Shaping a nanobody against a Thermoprotei transcriptional regulator

The target is a transcriptional regulator from the archaeal class Thermoprotei, or possibly a single domain of one. The site considered here is mostly helical and joins residues from both ends of the chain, mixing hydrophobic side chains with charged ones.

Target sequence: MGLVSSLSDKVAEVLSSKTRVKILKLLCEHGSLNISAIVRLTKLNHKVVKKGLQYLIEQGVIYEISLGRVKTYRLNPANPVARVIYELFTS

The binder is a 120-residue nanobody, numbered sequentially along its chain rather than by an antibody convention.

Starting sequence: QVKLQQSGGGLVQPGGSLRLSCAASESVPNILLEGWYRQAPGNQRELVATIFKSGSTVYADSVKGRFTISRDNAKNTVYLQMNNLEPGDTAVYYCNLIALDEDDGLEKYWGQGTQVTVSS

Structure prediction before any mutation:
């Protein structure tokens, strides 16, 4: 907490990629989506979307859920950065 | 071209108050957050306060209870009210504004800096 990086700096870093902004806006709007829906709605190529999702998972901003053979992604409400992002895109 | 113009700094005795202003030259669409940073000589720039689009605020531990960030959307202006100032608050203060453009690209704007000096 008392260290260098602030919550607002972390939010800005996460949002520094257009791909990540587009993914996060969709997840805030729809709750959860699978990768095929994200690719279709963003009109980005699959590899670019996959890399964006991997980064967001690694940072703990989003979460992967398996529902049988289908994998979906959603914002992680336990992550303070994710909570701020949710407020930014839904308010 | 949007510019952030800062005002309100100066010299003050310990225990005193100042209010910093940061006025945008025009309305900026899709603002995500606005904030204040400060940098003392020889130190890294540090976050002081942030106000998000939602109105939620975050403060550095060193200024909690003494500083208040607020926004006047009609004037395109963000304020930092600084009370009970201490010599350790001496720094150049910078405001910033982060927004999204029409293509979801992040845009950052910075003010020119305002000197605050708290002398014993």
């Amino acid at each position: 907490m008392g260290l260098v990086s602030s919550l607002s700096d972390k939010v800005a870093e996460v949002l520094s990629s257009k791909t990540r902004v587009k993914i996060l806006k969709l997840l805030c709007e729809h709750g959860s989506l699978n990768i095929s829906a994200i690719v279709r709605l963003t009109k980005l190529n699959h590899k670019v979307v996959k890399k964006g999702l991997q980064y967001l998972i690694e940072q703990g901003v989003i979460y992967e859920i398996s529902l049988g053979r289908v994998k979906t992604y959603r914002l992680n409400p336990a992550n303070p950065v994710a909570r701020v992002i949710y407020e930014l895109f839904t308010s | 071209q949007v510019k952030l113009q800062q005002s309100g700094g100066g010299l003050v005795q310990p225990g005193g108050s100042l209010r910093l202003s940061c006025a945008a030259s025009e309305s900026v669409p899709n603002i995500l957050l606005e904030g204040w940073y400060r940098q003392a000589p020889g130190n890294q720039r540090e976050l002081v306060a942030t106000i998000f689009k939602s109105g939620s605020t975050v403060y550095a531990d060193s200024v909690k209870g003494r500083f208040t960030i607020s926004r006047d959307n009609a004037k395109n202006t963000v304020y930092l009210q600084m009370n009970n100032l201490e010599p350790g608050d001496t720094a150049v203060y910078y405001c910033n504004l982060i927004a999204l453009d029409e293509d979801d690209g992040l845009e950052k704007y910075w003010g020119q800096g305002t000197q605050v000096t708290v002398s014993s």

Every structure and binding outcome below comes from computation, not experiment. Each design is made from, and compared with, the parent, meaning the best design so far. The first parent is the starting nanobody, which has no reliably modelled binding pose.

The first design makes the edit F52L in CDR2, and it is predicted to be strongly beneficial. The nanobody now takes up a defined pose, with L52 resting against target L88. Leucine keeps the position hydrophobic and may fit where a rigid phenyl ring does not, though there is no dependable earlier pose to compare. This design becomes the parent.

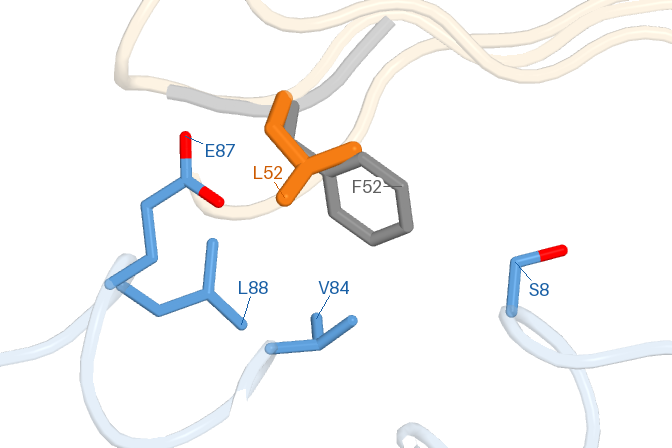
F52L beside target S8, V84, E87 and L88, with the old side chain in gray, the new one in orange and target residues in blue. Each close-up shows one of several predicted models, with close polar atoms joined by dashes; the text follows the consensus of the predictions, so the two can differ.

Next come K53S in CDR2 and L100D in CDR3, a pair predicted to be severely damaging. In the parent, K53 only grazes target L88 and S91, while L100 sits against target V21 and F89. The variant has no convincing pose. Placing a carboxylate on that hydrophobic patch is a likely cost, but K53S may contribute too. Neither edit is kept.

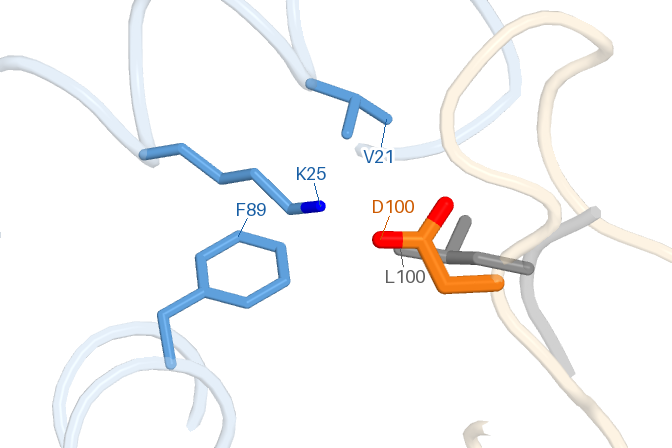
L100D overlaid on the parent's pose, with target V21, K25 and F89.

L32F, in CDR1, is predicted to be highly deleterious. Binder L32 lies against target L88, and with phenylalanine there the complex can no longer be placed with confidence. Both side chains are hydrophobic, so size or shape is the probable problem. The parent retains leucine.

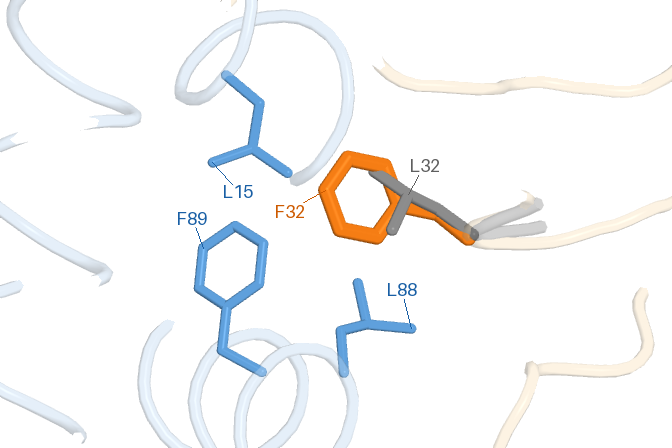
L32F overlaid on the parent's pose, near target L15, L88 and F89.

The CDR3 edit G105P is predicted to do great damage. G105 merely brushes target K18, yet the proline variant has no reliable pose. So faint a contact explains little. Glycine allows backbone angles that proline forbids, and the loop may need them. Glycine stays.

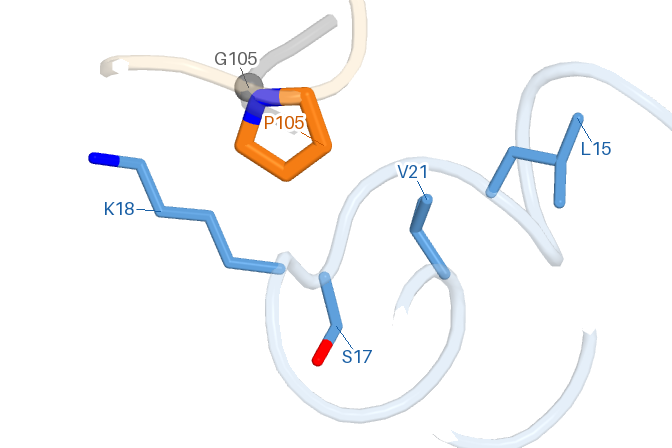
G105P superimposed on the parent's pose, with target L15, S17, K18 and V21.

Combining S54T in CDR2 with K108R in CDR3 is predicted to be advantageous. T54 hydrogen-bonds to and rests on target E87, just as serine did, since threonine keeps the hydroxyl. K108 hardly reached target A12, whereas R108 forms a salt bridge with target D9. Elsewhere, binder L47 settles against target S8, and binder K53 against target L88. The gain cannot be assigned to either edit alone, and both pass into the new parent.

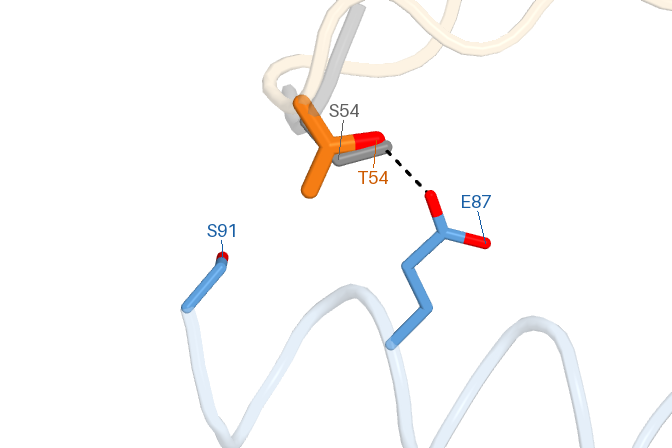
S54T alongside target E87 and S91.

The following design carries L100W and L106Y, both in CDR3, and the predicted effect is strongly deleterious. The parent's L100 covers target V21 and F89, and its L106 covers target A12 and L15. With aromatic rings at both positions, no dependable pose emerges. One or both rings may be too bulky for these surfaces. The leucines remain.

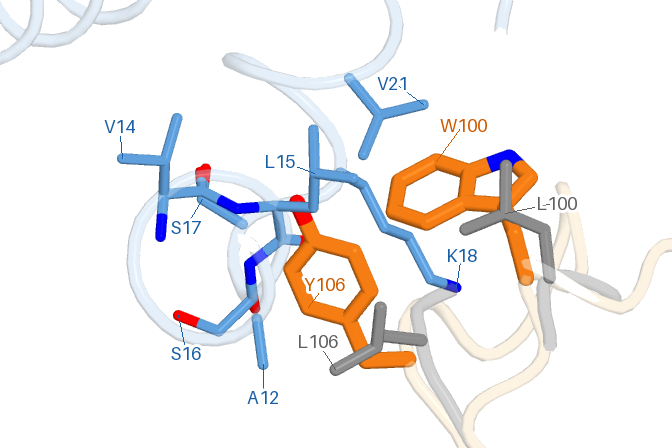
L106Y and L100W overlaid on the parent's pose, with target A12, V21 and the stretch from V14 to K18.

L100Y together with D103N, again in CDR3, is predicted to be very damaging. The nanobody binds differently in this model: Y100 lies on target L3 and V4, away from V21 and F89. D103 had lightly touched target K18 and K22, while N103 has no consistent partner. Added bulk, the loss of negative charge near the lysines, or both could explain the shift. The parent is unchanged.

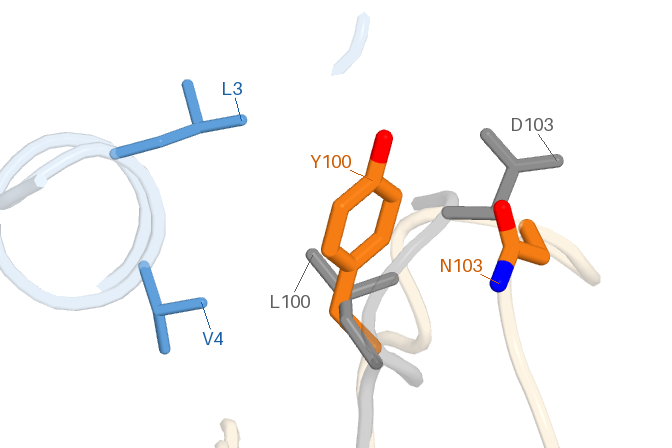
L100Y and D103N near target L3 and V4, with the parent binder laid onto the new pose.

Back in CDR2, S56Q is predicted to be sharply deleterious. S56 donates a hydrogen bond to target E87, but Q56 scarcely touches that residue, and binder T54 loses its own bond to it. Binder L33 gains contact with target S8, V11 and L88, which does not compensate. Glutamine is probably too long to preserve the arrangement around E87, and it is set aside.

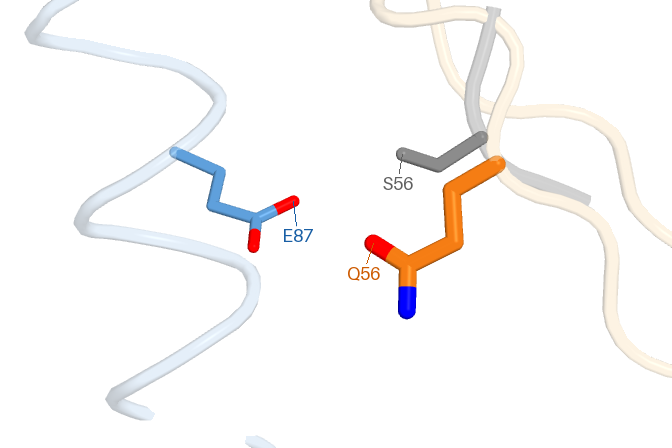
S56Q next to target E87.

For T54V in CDR2 with R108L in CDR3, the prediction is severely damaging. Valine resembles threonine in shape but lacks the hydroxyl that bonds to target E87, and leucine cannot replace arginine's salt bridge with target D9. No trustworthy pose remains. Either polar loss could be responsible, and the parent keeps T54 and R108.

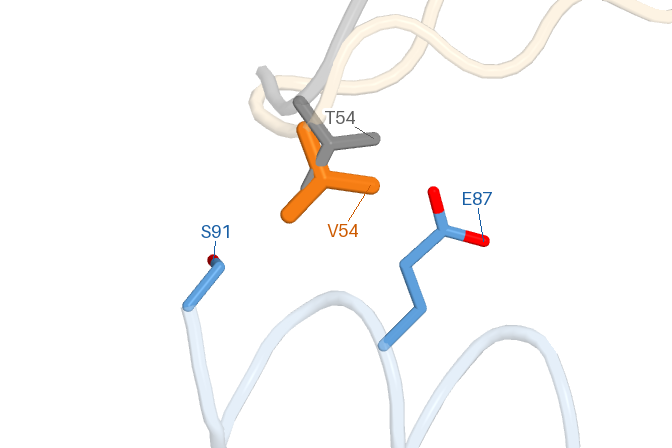
T54V placed on the parent's pose, with target E87 and S91.

L33M in CDR1 and V58I in CDR2 are together predicted to be beneficial. L33 only skimmed target S8, V11 and L88, whereas the longer, flexible M33 packs against V11 and A12. V58 had no lasting contact, and the slightly larger I58 reaches target L7. Binder T50 also gains contact with target S8.

There are losses too: binder L47 leaves S8, binder L52 leaves E87, and the salt bridge from R108 to D9 disappears. The added hydrophobic packing appears to outweigh them, though the share of each edit is unknown. This design becomes the parent.

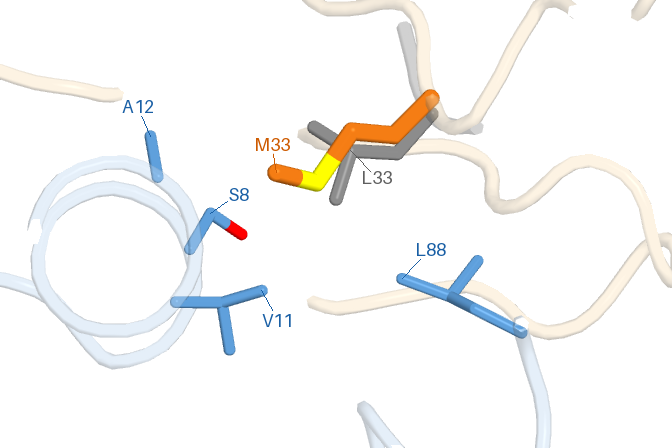
L33M among target S8, V11, A12 and L88.

Pairing L32Y in CDR1 with L106E in CDR3 is predicted to be highly deleterious. In the parent, L32 contacts target L88, and L106 now lies on target A12 and S16. The variant cannot be posed with confidence. Tyrosine may be crowded, as phenylalanine seemed to be, and glutamate brings a charge to a surface with no matching one. Both edits are dropped.

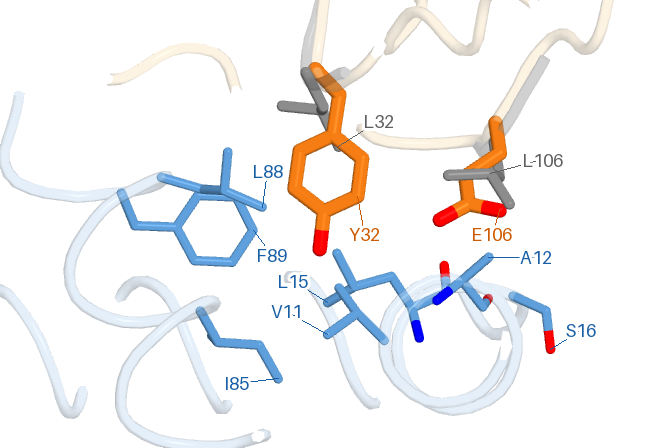
L32Y and L106E overlaid on the parent's pose, with target V11, A12, L15, S16, I85, L88 and F89.

Another design joins L32F in CDR1 to K53H in CDR2, with a strongly damaging predicted result. The parent's L32 and K53 both lean on target L88, and K53 also hydrogen-bonds to its backbone. The variant has no credible pose. Histidine may lack lysine's reach, but L32F had the same effect alone in an earlier parent, so little can be concluded about K53H. The parent stands.

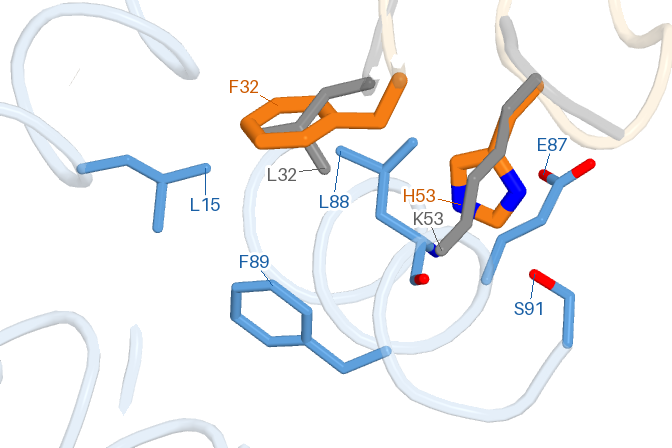
L32F and K53H superimposed on the parent's pose, near target L15, E87, L88, F89 and S91.

The neighboring CDR2 edits L52V and K53L are predicted to be very deleterious. L52 spans target V84 and L88, which the shorter valine may not manage, and leucine at 53 has no side-chain donor for the backbone of L88. The pose again becomes unreliable, so neither edit carries forward. With the earlier phenylalanine result, this suggests, without proving, that position 52 suits an intermediate size.

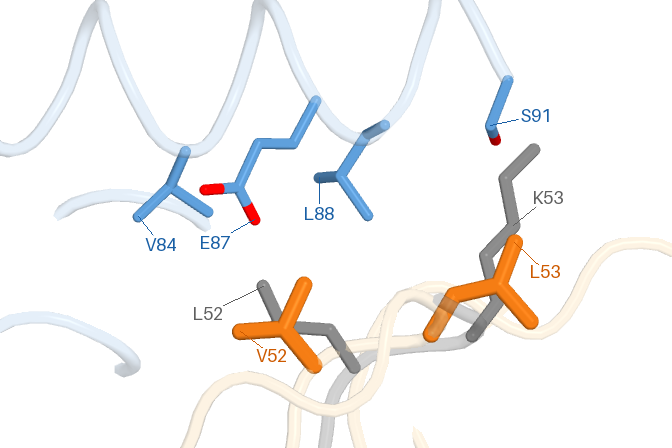
L52V and K53L beside target V84, E87, L88 and S91.

S56N, in CDR2, is predicted to be neutral. Like serine, asparagine hydrogen-bonds to target E87, and it also packs against that residue. It is one methylene shorter than glutamine, which suggests that a compact donor is what fits here. With no clear gain, the parent keeps S56.

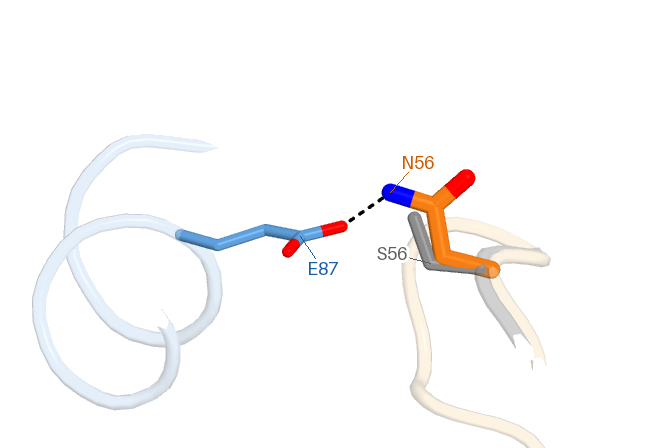
S56N next to target E87.

In CDR3, D103G with G105P is predicted to be heavily damaging. D103 lightly touches target K18 and K22, G105 lightly touches K18, and the variant lacks a secure pose. Those weak contacts do not account for the result, but an altered loop shape could. G105P was already deleterious alone, which leaves the effect of D103G open. Neither is retained.

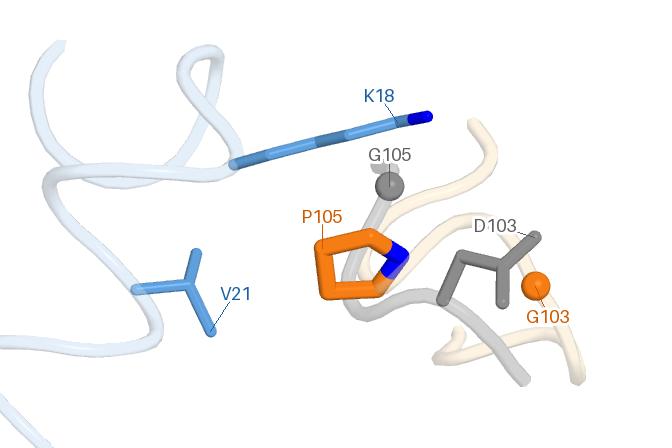
D103G and G105P with target K18 and V21.

The CDR2 pair S56Y and I58Y is predicted to be deleterious, though less drastically. Y56 gives up serine's hydrogen bond and only brushes target E87. Y58 keeps isoleucine's contact with target L7 and extends to V84. Binder M33 gains contact with target S8, and binder R108 regains its salt bridge with target D9. These additions may not repay the bond lost at E87, in line with S56Q, although I58Y is not tested alone. The parent stays.

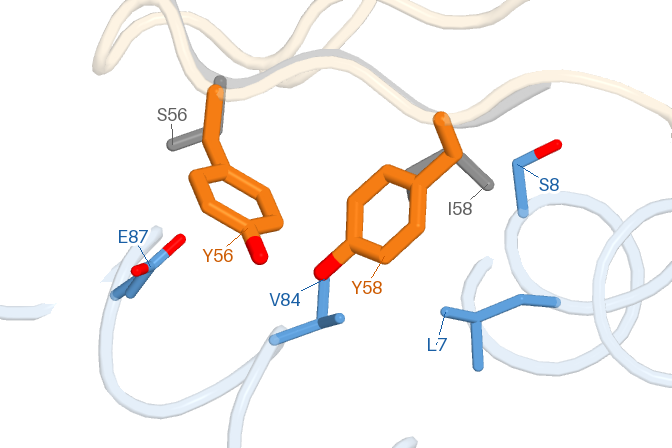
I58Y and S56Y with target L7, S8, V84 and E87.

The best design overall is therefore that parent, carrying L33M, F52L, S54T, V58I and K108R. It is predicted to bind far better than the starting nanobody, and its interface is modelled with confidence.

Final sequence: QVKLQQSGGGLVQPGGSLRLSCAASESVPNILMEGWYRQAPGNQRELVATILKTGSTIYADSVKGRFTISRDNAKNTVYLQMNNLEPGDTAVYYCNLIALDEDDGLERYWGQGTQVTVSS

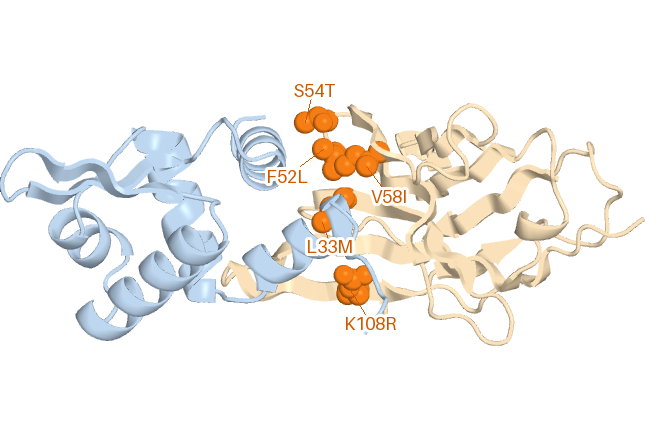
The whole final complex, with the target in pale blue, the binder in pale orange and the side chains that differ from the start as orange spheres.

On the hydrophobic parts of this target, the predictions favor medium-sized, nonaromatic side chains. Binder L32 and L52 meet target L88, with L52 also on V84. Binder M33 covers V11 and A12, I58 covers L7, L100 covers V21 and F89, and L106 covers A12 and S16.

At target E87, the predictions favor compact hydrogen-bond donors: threonine at binder position 54 and serine or asparagine at 56. Binder K53 supplies a donor to the backbone of L88. Other modelled contacts involve positions that were never edited, so their preferences are untested. Binder D104 forms salt bridges with target K22 and K25, T50 hydrogen-bonds to S8, and the framework places Y37 in a hydrogen bond with D9, Q44 on L3 and L47 on S6. The salt bridge from R108 to D9 appears dispensable.

The clearest things to avoid, by these predictions, are phenylalanine at binder positions 32 and 52, glutamine at 56 and proline at 105. Paired edits also argue, less directly, against aromatic or acidic residues at 100 and 106, and against removing the donors at 53 and 54.